A proline at the very end of the target chain marked one edge of the binding site, which also took in a β-strand and nearby helical residues. The target was a Halobacterial output domain-containing protein from Halobacteriales, possibly a single domain of it, and the binder was a 126-residue nanobody. All structures and binding outcomes were computational estimates, and none was measured.

Target sequence: MYEYELDDDEPPSEGIPMVVAAVEDCSLTEMTQLGKRIDPDALNRLLEEAPDDEMRVRFRYSGYGVSVTCDEVRVDEAPADFP

Starting nanobody: QVQLVESGGGLVQPGGSLRLSCAASGSISSILRIGWYRQAPGKQRELVAHISSGGSTNYADSVKGRFTISRDNAKNTVYLQMNSLKPEDTAVYYCNELYRLDLPDGPIYREKLNSWGQGTQVTVSS

Co-folded model of the target and the binder:
Amino acid sequence: MYEYELDDDEPPSEGIPMVVAAVEDCSLTEMTQLGKRIDPDALNRLLEEAPDDEMRVRFRYSGYGVSVTCDEVRVDEAPADFP
Amino acid sequence: QVQLVESGGGLVQPGGSLRLSCAASGSISSILRIGWYRQAPGKQRELVAHISSGGSTNYADSVKGRFTISRDNAKNTVYLQMNSLKPEDTAVYYCNELYRLDLPDGPIYREKLNSWGQGTQVTVSS
Repeated sequence: MYEYELDDDEPPSEGIPMVVAAVEDCSLTEMTQLGKRIDPDALNRLLEEAPDDEMRVRFRYSGYGVSVTCDEVRVDEAPADFP
Repeated sequence: QVQLVESGGGLVQPGGSLRLSCAASGSISSILRIGWYRQAPGKQRELVAHISSGGSTNYADSVKGRFTISRDNAKNTVYLQMNSLKPEDTAVYYCNELYRLDLPDGPIYREKLNSWGQGTQVTVSS
């Protein structure tokens, strides 16, 4: 499992491809397809709800299980079982 | 804000059964979806089953046919019936409300970070 702490000015939608590319040891060009999985602006808005309602979003991306908050991105190398 | 409290865990032999309860501090009739999760030591918390307010159920492949999720709005409780338990089912089990968005490449889930309870330990050992 890989964890990456987002800076305050780092949108979650930009962090996800970077972490997955590092795990895959491949270029970000392969990872520009996050927008095909989910609209990056919609993902960022899902995570930017009111400050006292912190949220975690989980989904499968590039064969990995991704878990993301405003503060971090987690990537599990093992396939995630999402019902 | 509704709080969810897990109970019903214990020590059981392989092949045994347990029923977990997810009791709410208030009405669950307005909660659109409640899920059961589990977390084994050193692993991420994983969603194993969930149920909608309309009664639609979904299960992880690893528990299909063995686990049954159900919902009793009159008792404000969601249950997880676990049959044919295996050592790999050993974990702390949690319930939480969740939001599910269905997309062409599969679902996306959203949970509140500050709503997790203490969980209930399930240990399956011979």

Residues were numbered sequentially along each chain, without an antibody numbering scheme. In the starting model, the nanobody's third complementarity-determining loop (CDR3) ran along target residues Glu54 to Phe59 and reached Arg37, while CDR2 and the framework met the target's termini. This design was the first lead.

## Mutant 1: position 113

Replacing leucine 113 with glutamine appeared to hurt predicted binding severely. This CDR3 leucine had formed a backbone hydrogen bond with target Glu54 and rested against Glu54, Met55, Arg56 and Thr69. The mutant could not be placed reliably, so its contacts were unknown. A polar amide may have covered this patch less well in the starting loop.

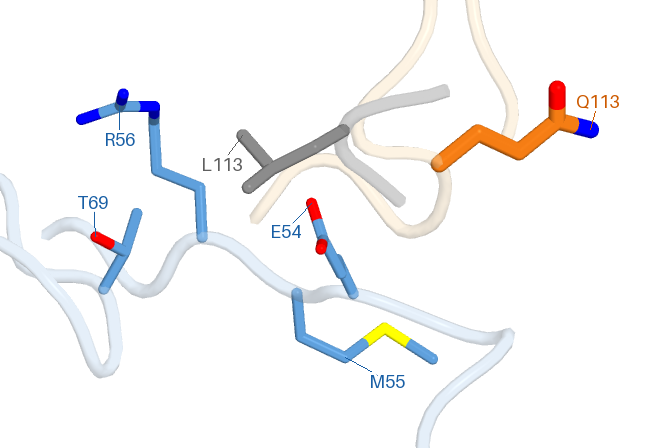
Leucine 113 to glutamine, overlaid on the lead's model near target Glu54, Met55, Arg56 and Thr69, with the old side chain gray, the new one orange and target residues blue. In every panel, a dashed line is a polar contact in that particular model; the text counts only contacts that most of the models share.

## Mutant 2: position 50

The histidine 50 to phenylalanine mutant was predicted to bind far less tightly than the current lead. His50, in CDR2, had lain against the target's terminal Pro83, and no dependable complex emerged without it. Phenylalanine is larger and lacks histidine's hydrogen-bonding nitrogens, which may have mattered beside a polar chain end.

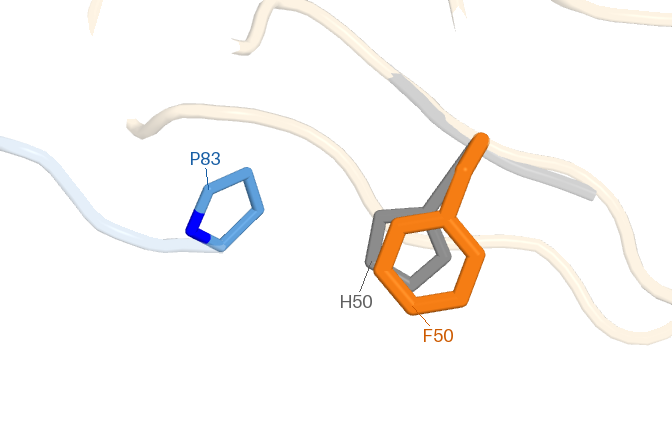
Histidine 50 to phenylalanine, overlaid on the lead's model beside target Pro83.

## Mutant 3: position 106

Relative to the current lead, glycine 106 to valine weakened the modelled association. The backbone of this CDR3 glycine had hydrogen-bonded to target Arg37, whereas the mutant's placement was uncertain. Glycine permits backbone angles that are costly for other residues, and the loop may have relied on that freedom.

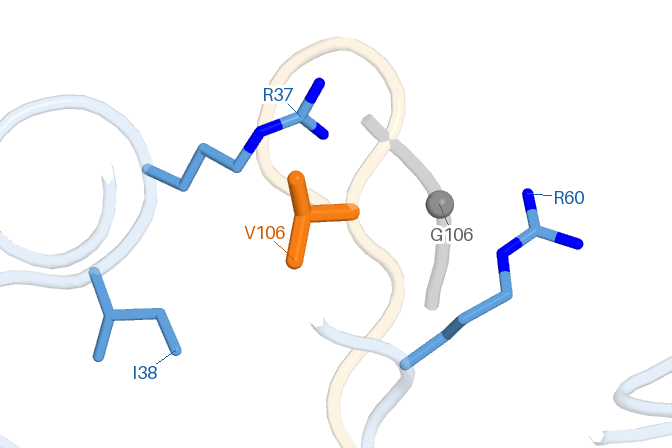
Glycine 106 to valine, with target Arg37, Ile38 and Arg60.

## Mutant 4: position 108

Changing isoleucine 108 to asparagine seemed highly damaging to predicted binding. The CDR3 isoleucine had nestled against target Ile38 and Phe59, and the mutant yielded no trustworthy arrangement. An amide facing these hydrophobic side chains would probably give up water without finding new hydrogen-bond partners.

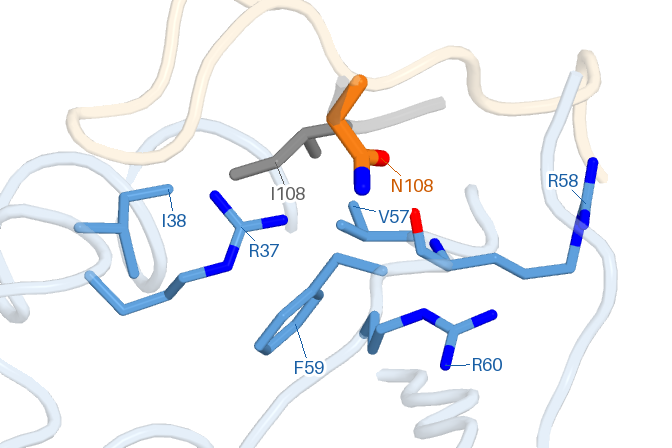
Isoleucine 108 to asparagine, overlaid on the lead's model among target Arg37, Ile38 and Val57 to Arg60.

## Mutant 5: position 109

With tyrosine 109 changed to phenylalanine, the nanobody was expected to bind much more weakly than the current lead. Tyr109 in CDR3 had paired its backbone with target Arg58, touched Phe82 and hydrogen-bonded to the backbone of Pro83. The mutant's binding mode was unresolved. Since only the hydroxyl was removed, the bond to Pro83 was the likeliest critical loss.

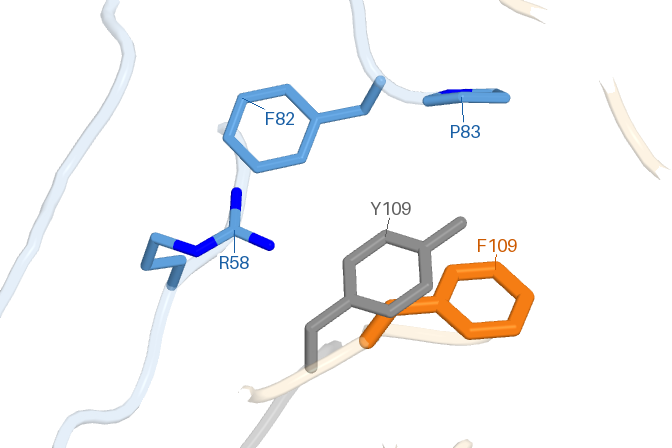
Tyrosine 109 to phenylalanine, overlaid on the lead's model with target Arg58, Phe82 and Pro83.

## Mutant 6: position 112

Replacing lysine 112 with proline strengthened the predicted association. The CDR3 lysine had leaned on target Met55, whereas proline only grazed Glu54, and the nanobody's Leu113 lost contact with target Arg56. These contacts did not explain the gain, although proline's ring may have held the loop in a suitable shape. This mutant became the current lead.

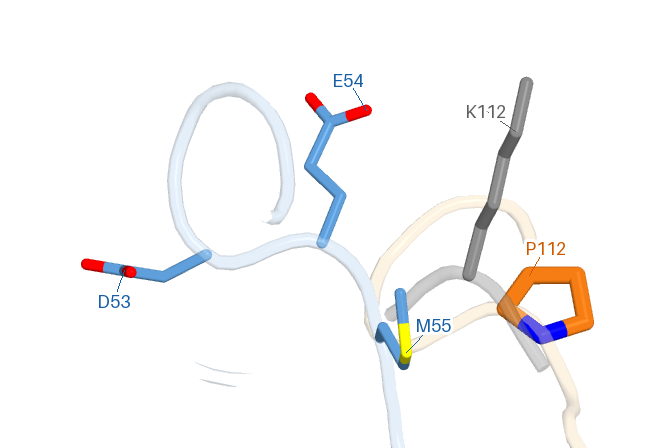
Lysine 112 to proline, with target Asp53, Glu54 and Met55.

## Mutant 7: position 113

In the Pro112 background, leucine 113 to glutamine looked strongly detrimental to computed binding. Leucine had kept its backbone bond to target Glu54 and its contacts with Glu54, Met55 and Thr69, but the mutant again could not be positioned with confidence. The neighboring proline was evidently not enough to make glutamine acceptable.

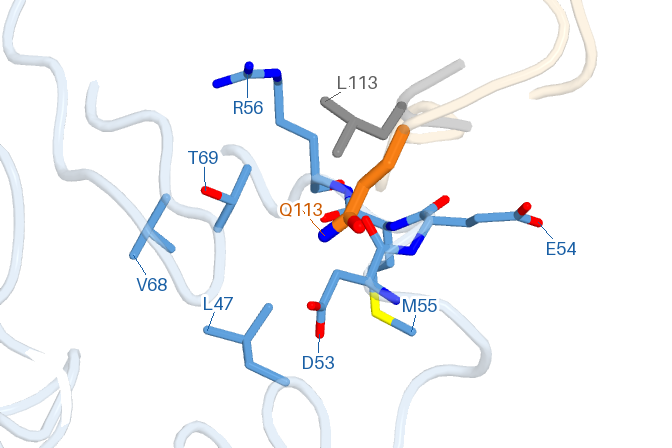
Leucine 113 to glutamine, overlaid on the lead's model near target Asp53 to Arg56 and Thr69.

## Mutant 8: position 110

The arginine 110 to isoleucine mutant was predicted to bind more tightly than the current lead. This CDR3 arginine had formed a salt bridge with target Glu49 in the starting model, but by now touched only Met55. Isoleucine kept that contact and added target Leu46, while the nanobody's framework Glu46 reached target Ala80. A compact nonpolar side chain probably suited the leucine and methionine better than a long charged one. The replacement was retained alongside Pro112.

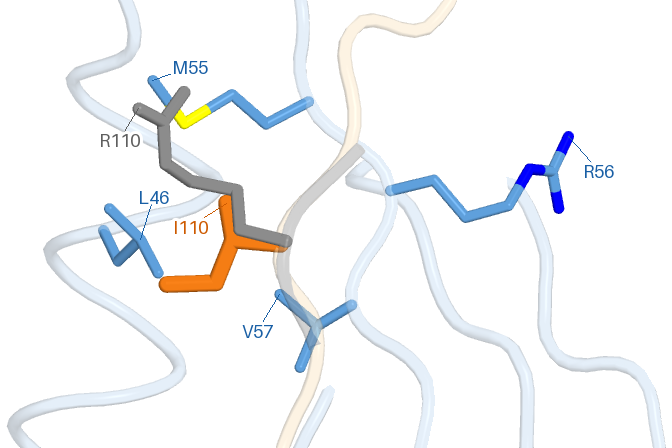
Arginine 110 to isoleucine, with target Leu46, Met55, Arg56 and Val57.

## Mutant 9: position 114

Asparagine 114 to aspartate left the modelled association about the same. The CDR3 asparagine had merely brushed target Glu54, and aspartate brought a negative charge close to target Asp53. The nanobody's Glu46 also drew away from target Ala80, and its Ala60 and Asp61 lost side-by-side contact with target Asp81. Solvent may have softened the repulsion at this peripheral position. Asparagine was kept.

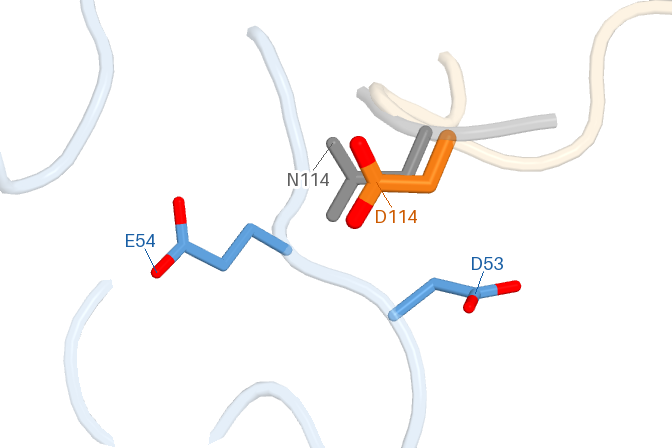
Asparagine 114 to aspartate, with target Asp53 and Glu54.

## Mutant 10: position 109

Replacing tyrosine 109 with proline appeared to impair predicted binding greatly. Tyrosine had linked target Arg58, Phe82 and Pro83, and no credible complex was obtained in its absence. Like phenylalanine, proline lacked the hydroxyl. It also lacked an aromatic ring and a backbone NH, so contact with Phe82 and pairing with Arg58 may have suffered too.

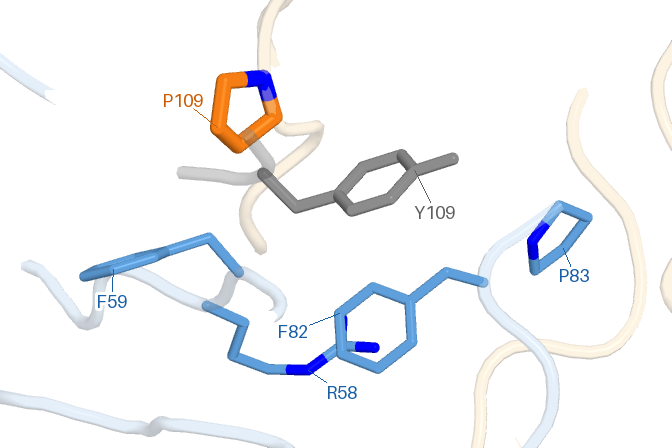
Tyrosine 109 to proline, overlaid on the lead's model with target Arg58, Phe59, Phe82 and Pro83.

## Mutant 11: position 110

The isoleucine 110 to glutamate mutant was computed to bind far less tightly than the current lead. Isoleucine had sat against target Leu46 and Met55, and the mutant had no well-defined placement. Arginine had been tolerated here, so charge alone was an insufficient explanation. Glutamate's shorter chain may have held its carboxylate against the nonpolar patch, in an already acidic region.

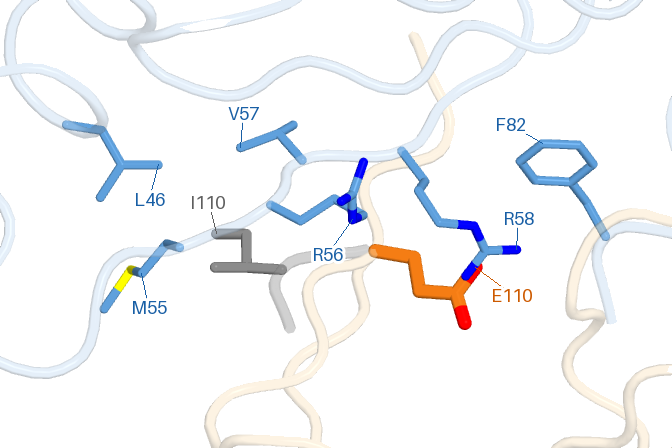
Isoleucine 110 to glutamate, overlaid on the lead's model near target Leu46, Met55 to Arg58 and Phe82.

## Mutant 12: position 113

Compared with the current lead, leucine 113 to phenylalanine weakened the predicted association. Phenylalanine touched only target Met55, giving up Thr69 and Glu54, including the backbone bond. Elsewhere, the nanobody's Gln44 moved from target Met1 to Arg74, its Leu103 and Glu111 gained target Ile38 and Arg56, respectively, and its Glu46 and Ala60 lost the target's tail. The bulky ring may have pried apart the strand pairing and shifted the nanobody.

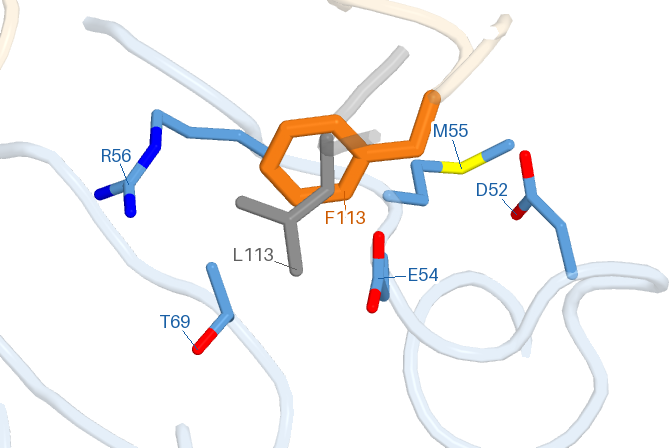
Leucine 113 to phenylalanine, with target Asp52, Glu54, Met55, Arg56 and Thr69.

## Mutant 13: position 103

Changing leucine 103 to glutamate seemed to help predicted binding. Both side chains at this CDR3 position made only glancing contact with target Arg37, and the nanobody's Glu46 lost target Ala80. The contacts therefore did not account for the improvement. Longer-range attraction to the arginine was possible, but no salt bridge appeared. Glu103 joined Pro112 and Ile110 in the current lead.

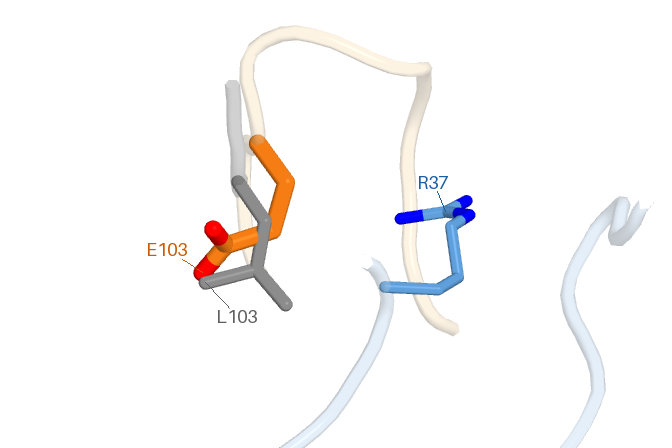
Leucine 103 to glutamate, with target Arg37.

## Mutant 14: position 113

In this background, the leucine 113 to glutamine mutant was expected to bind about as tightly as the current lead. Glutamine preserved the backbone bond to target Glu54 and contact with Glu54 and Met55, exchanging Thr69 for Arg56. The nanobody's Pro112 also reached Met55. Unlike the earlier glutamine mutants, this one carried Ile110 and Glu103, which may have steadied the interface, although their contributions were not separated. Leucine was retained.

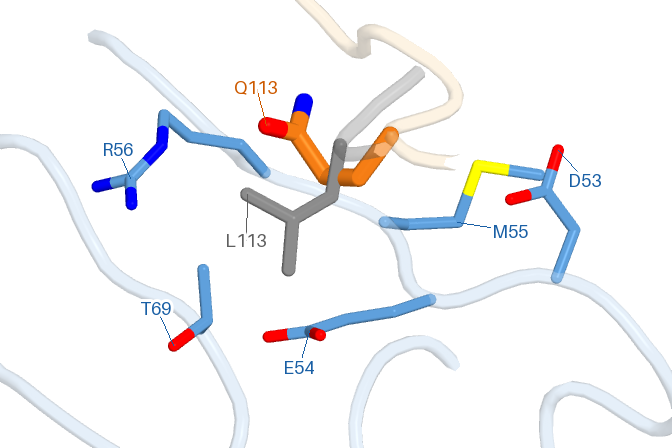
Leucine 113 to glutamine, with target Asp53 to Arg56 and Thr69.

## Mutant 15: position 106

Glycine 106 to leucine weakened the computed association relative to the current lead. Leucine kept the backbone hydrogen bond to target Arg37 and lay against that residue, but the nanobody's Asp105 lost its own contact with it. Together with the valine result, this suggested that a bulky side chain strained or crowded this part of the loop.

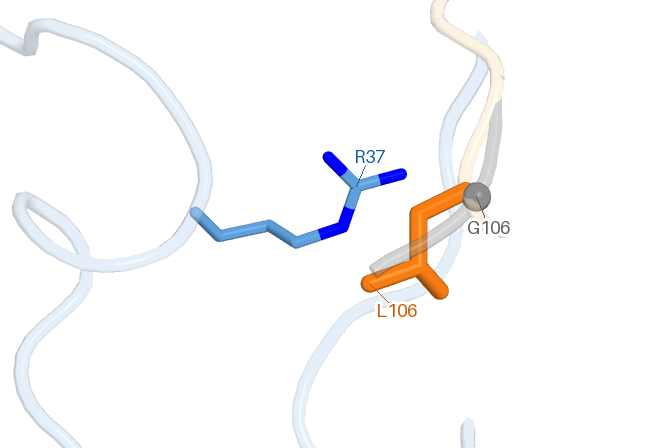
Glycine 106 to leucine, with target Arg37.

## Mutant 16: position 113

Replacing leucine 113 with valine appeared neutral for predicted binding. Valine maintained the backbone bond to target Glu54, touched Glu54 and Met55, and traded Thr69 for Arg56. The nanobody's Ser115 gained a hydrogen bond to target Asp53. In this background, preserving the backbone pairing seemed to matter more than the exact side chain. The lead was unchanged.

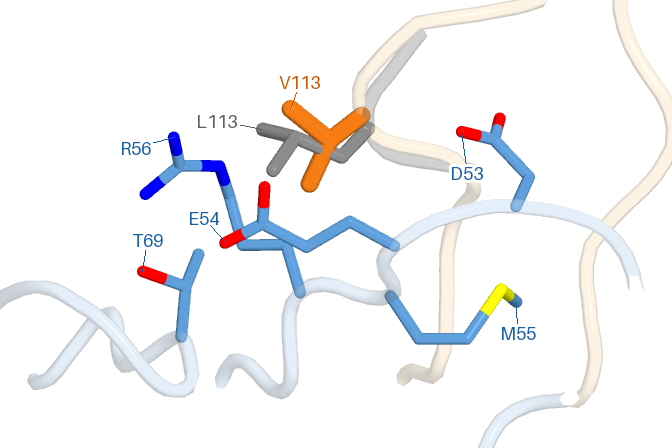
Leucine 113 to valine, with target Asp53 to Arg56 and Thr69.

## Final design and the target's preferences

The best design combined lysine 112 to proline, arginine 110 to isoleucine and leucine 103 to glutamate. It was predicted to bind far better than the starting nanobody, with moderate confidence in the modelled interface.

Final nanobody: QVQLVESGGGLVQPGGSLRLSCAASGSISSILRIGWYRQAPGKQRELVAHISSGGSTNYADSVKGRFTISRDNAKNTVYLQMNSLKPEDTAVYYCNELYRLDEPDGPIYIEPLNSWGQGTQVTVSS

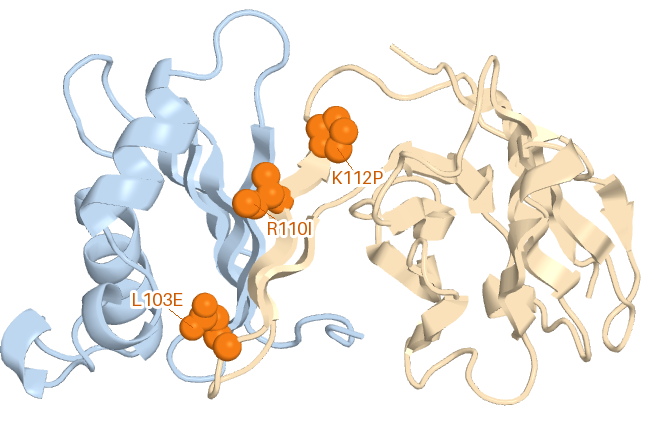
The final complex, with the target pale blue, the nanobody pale orange and side chains differing from the start as orange spheres.

The predictions favored a CDR3 that paired with the target's strand, with the backbones of nanobody residues 109, 111 and 113 bonded to target Arg58, Arg56 and Glu54. The nanobody's Glu111 added a salt bridge to Arg58, although it was never varied. Aliphatic side chains were preferred at nanobody position 108, facing target Ile38 and Phe59, and at 110, facing target Leu46 and Met55. The target's terminal Pro83 was best served by Tyr109 and His50, both hydrogen-bonded to its backbone in the final model. Glycine at 106, proline at 112 and glutamate at 103 were also favored, the last two for reasons the contacts left open.

The predictions argued against asparagine at 108, glutamate at 110, phenylalanine at 50, bulk at 106 and loss of the hydroxyl at 109. Position 113 was best kept moderate in size and paired with target Glu54: phenylalanine broke that pairing, and glutamine was tolerated only after the rest of the loop had improved.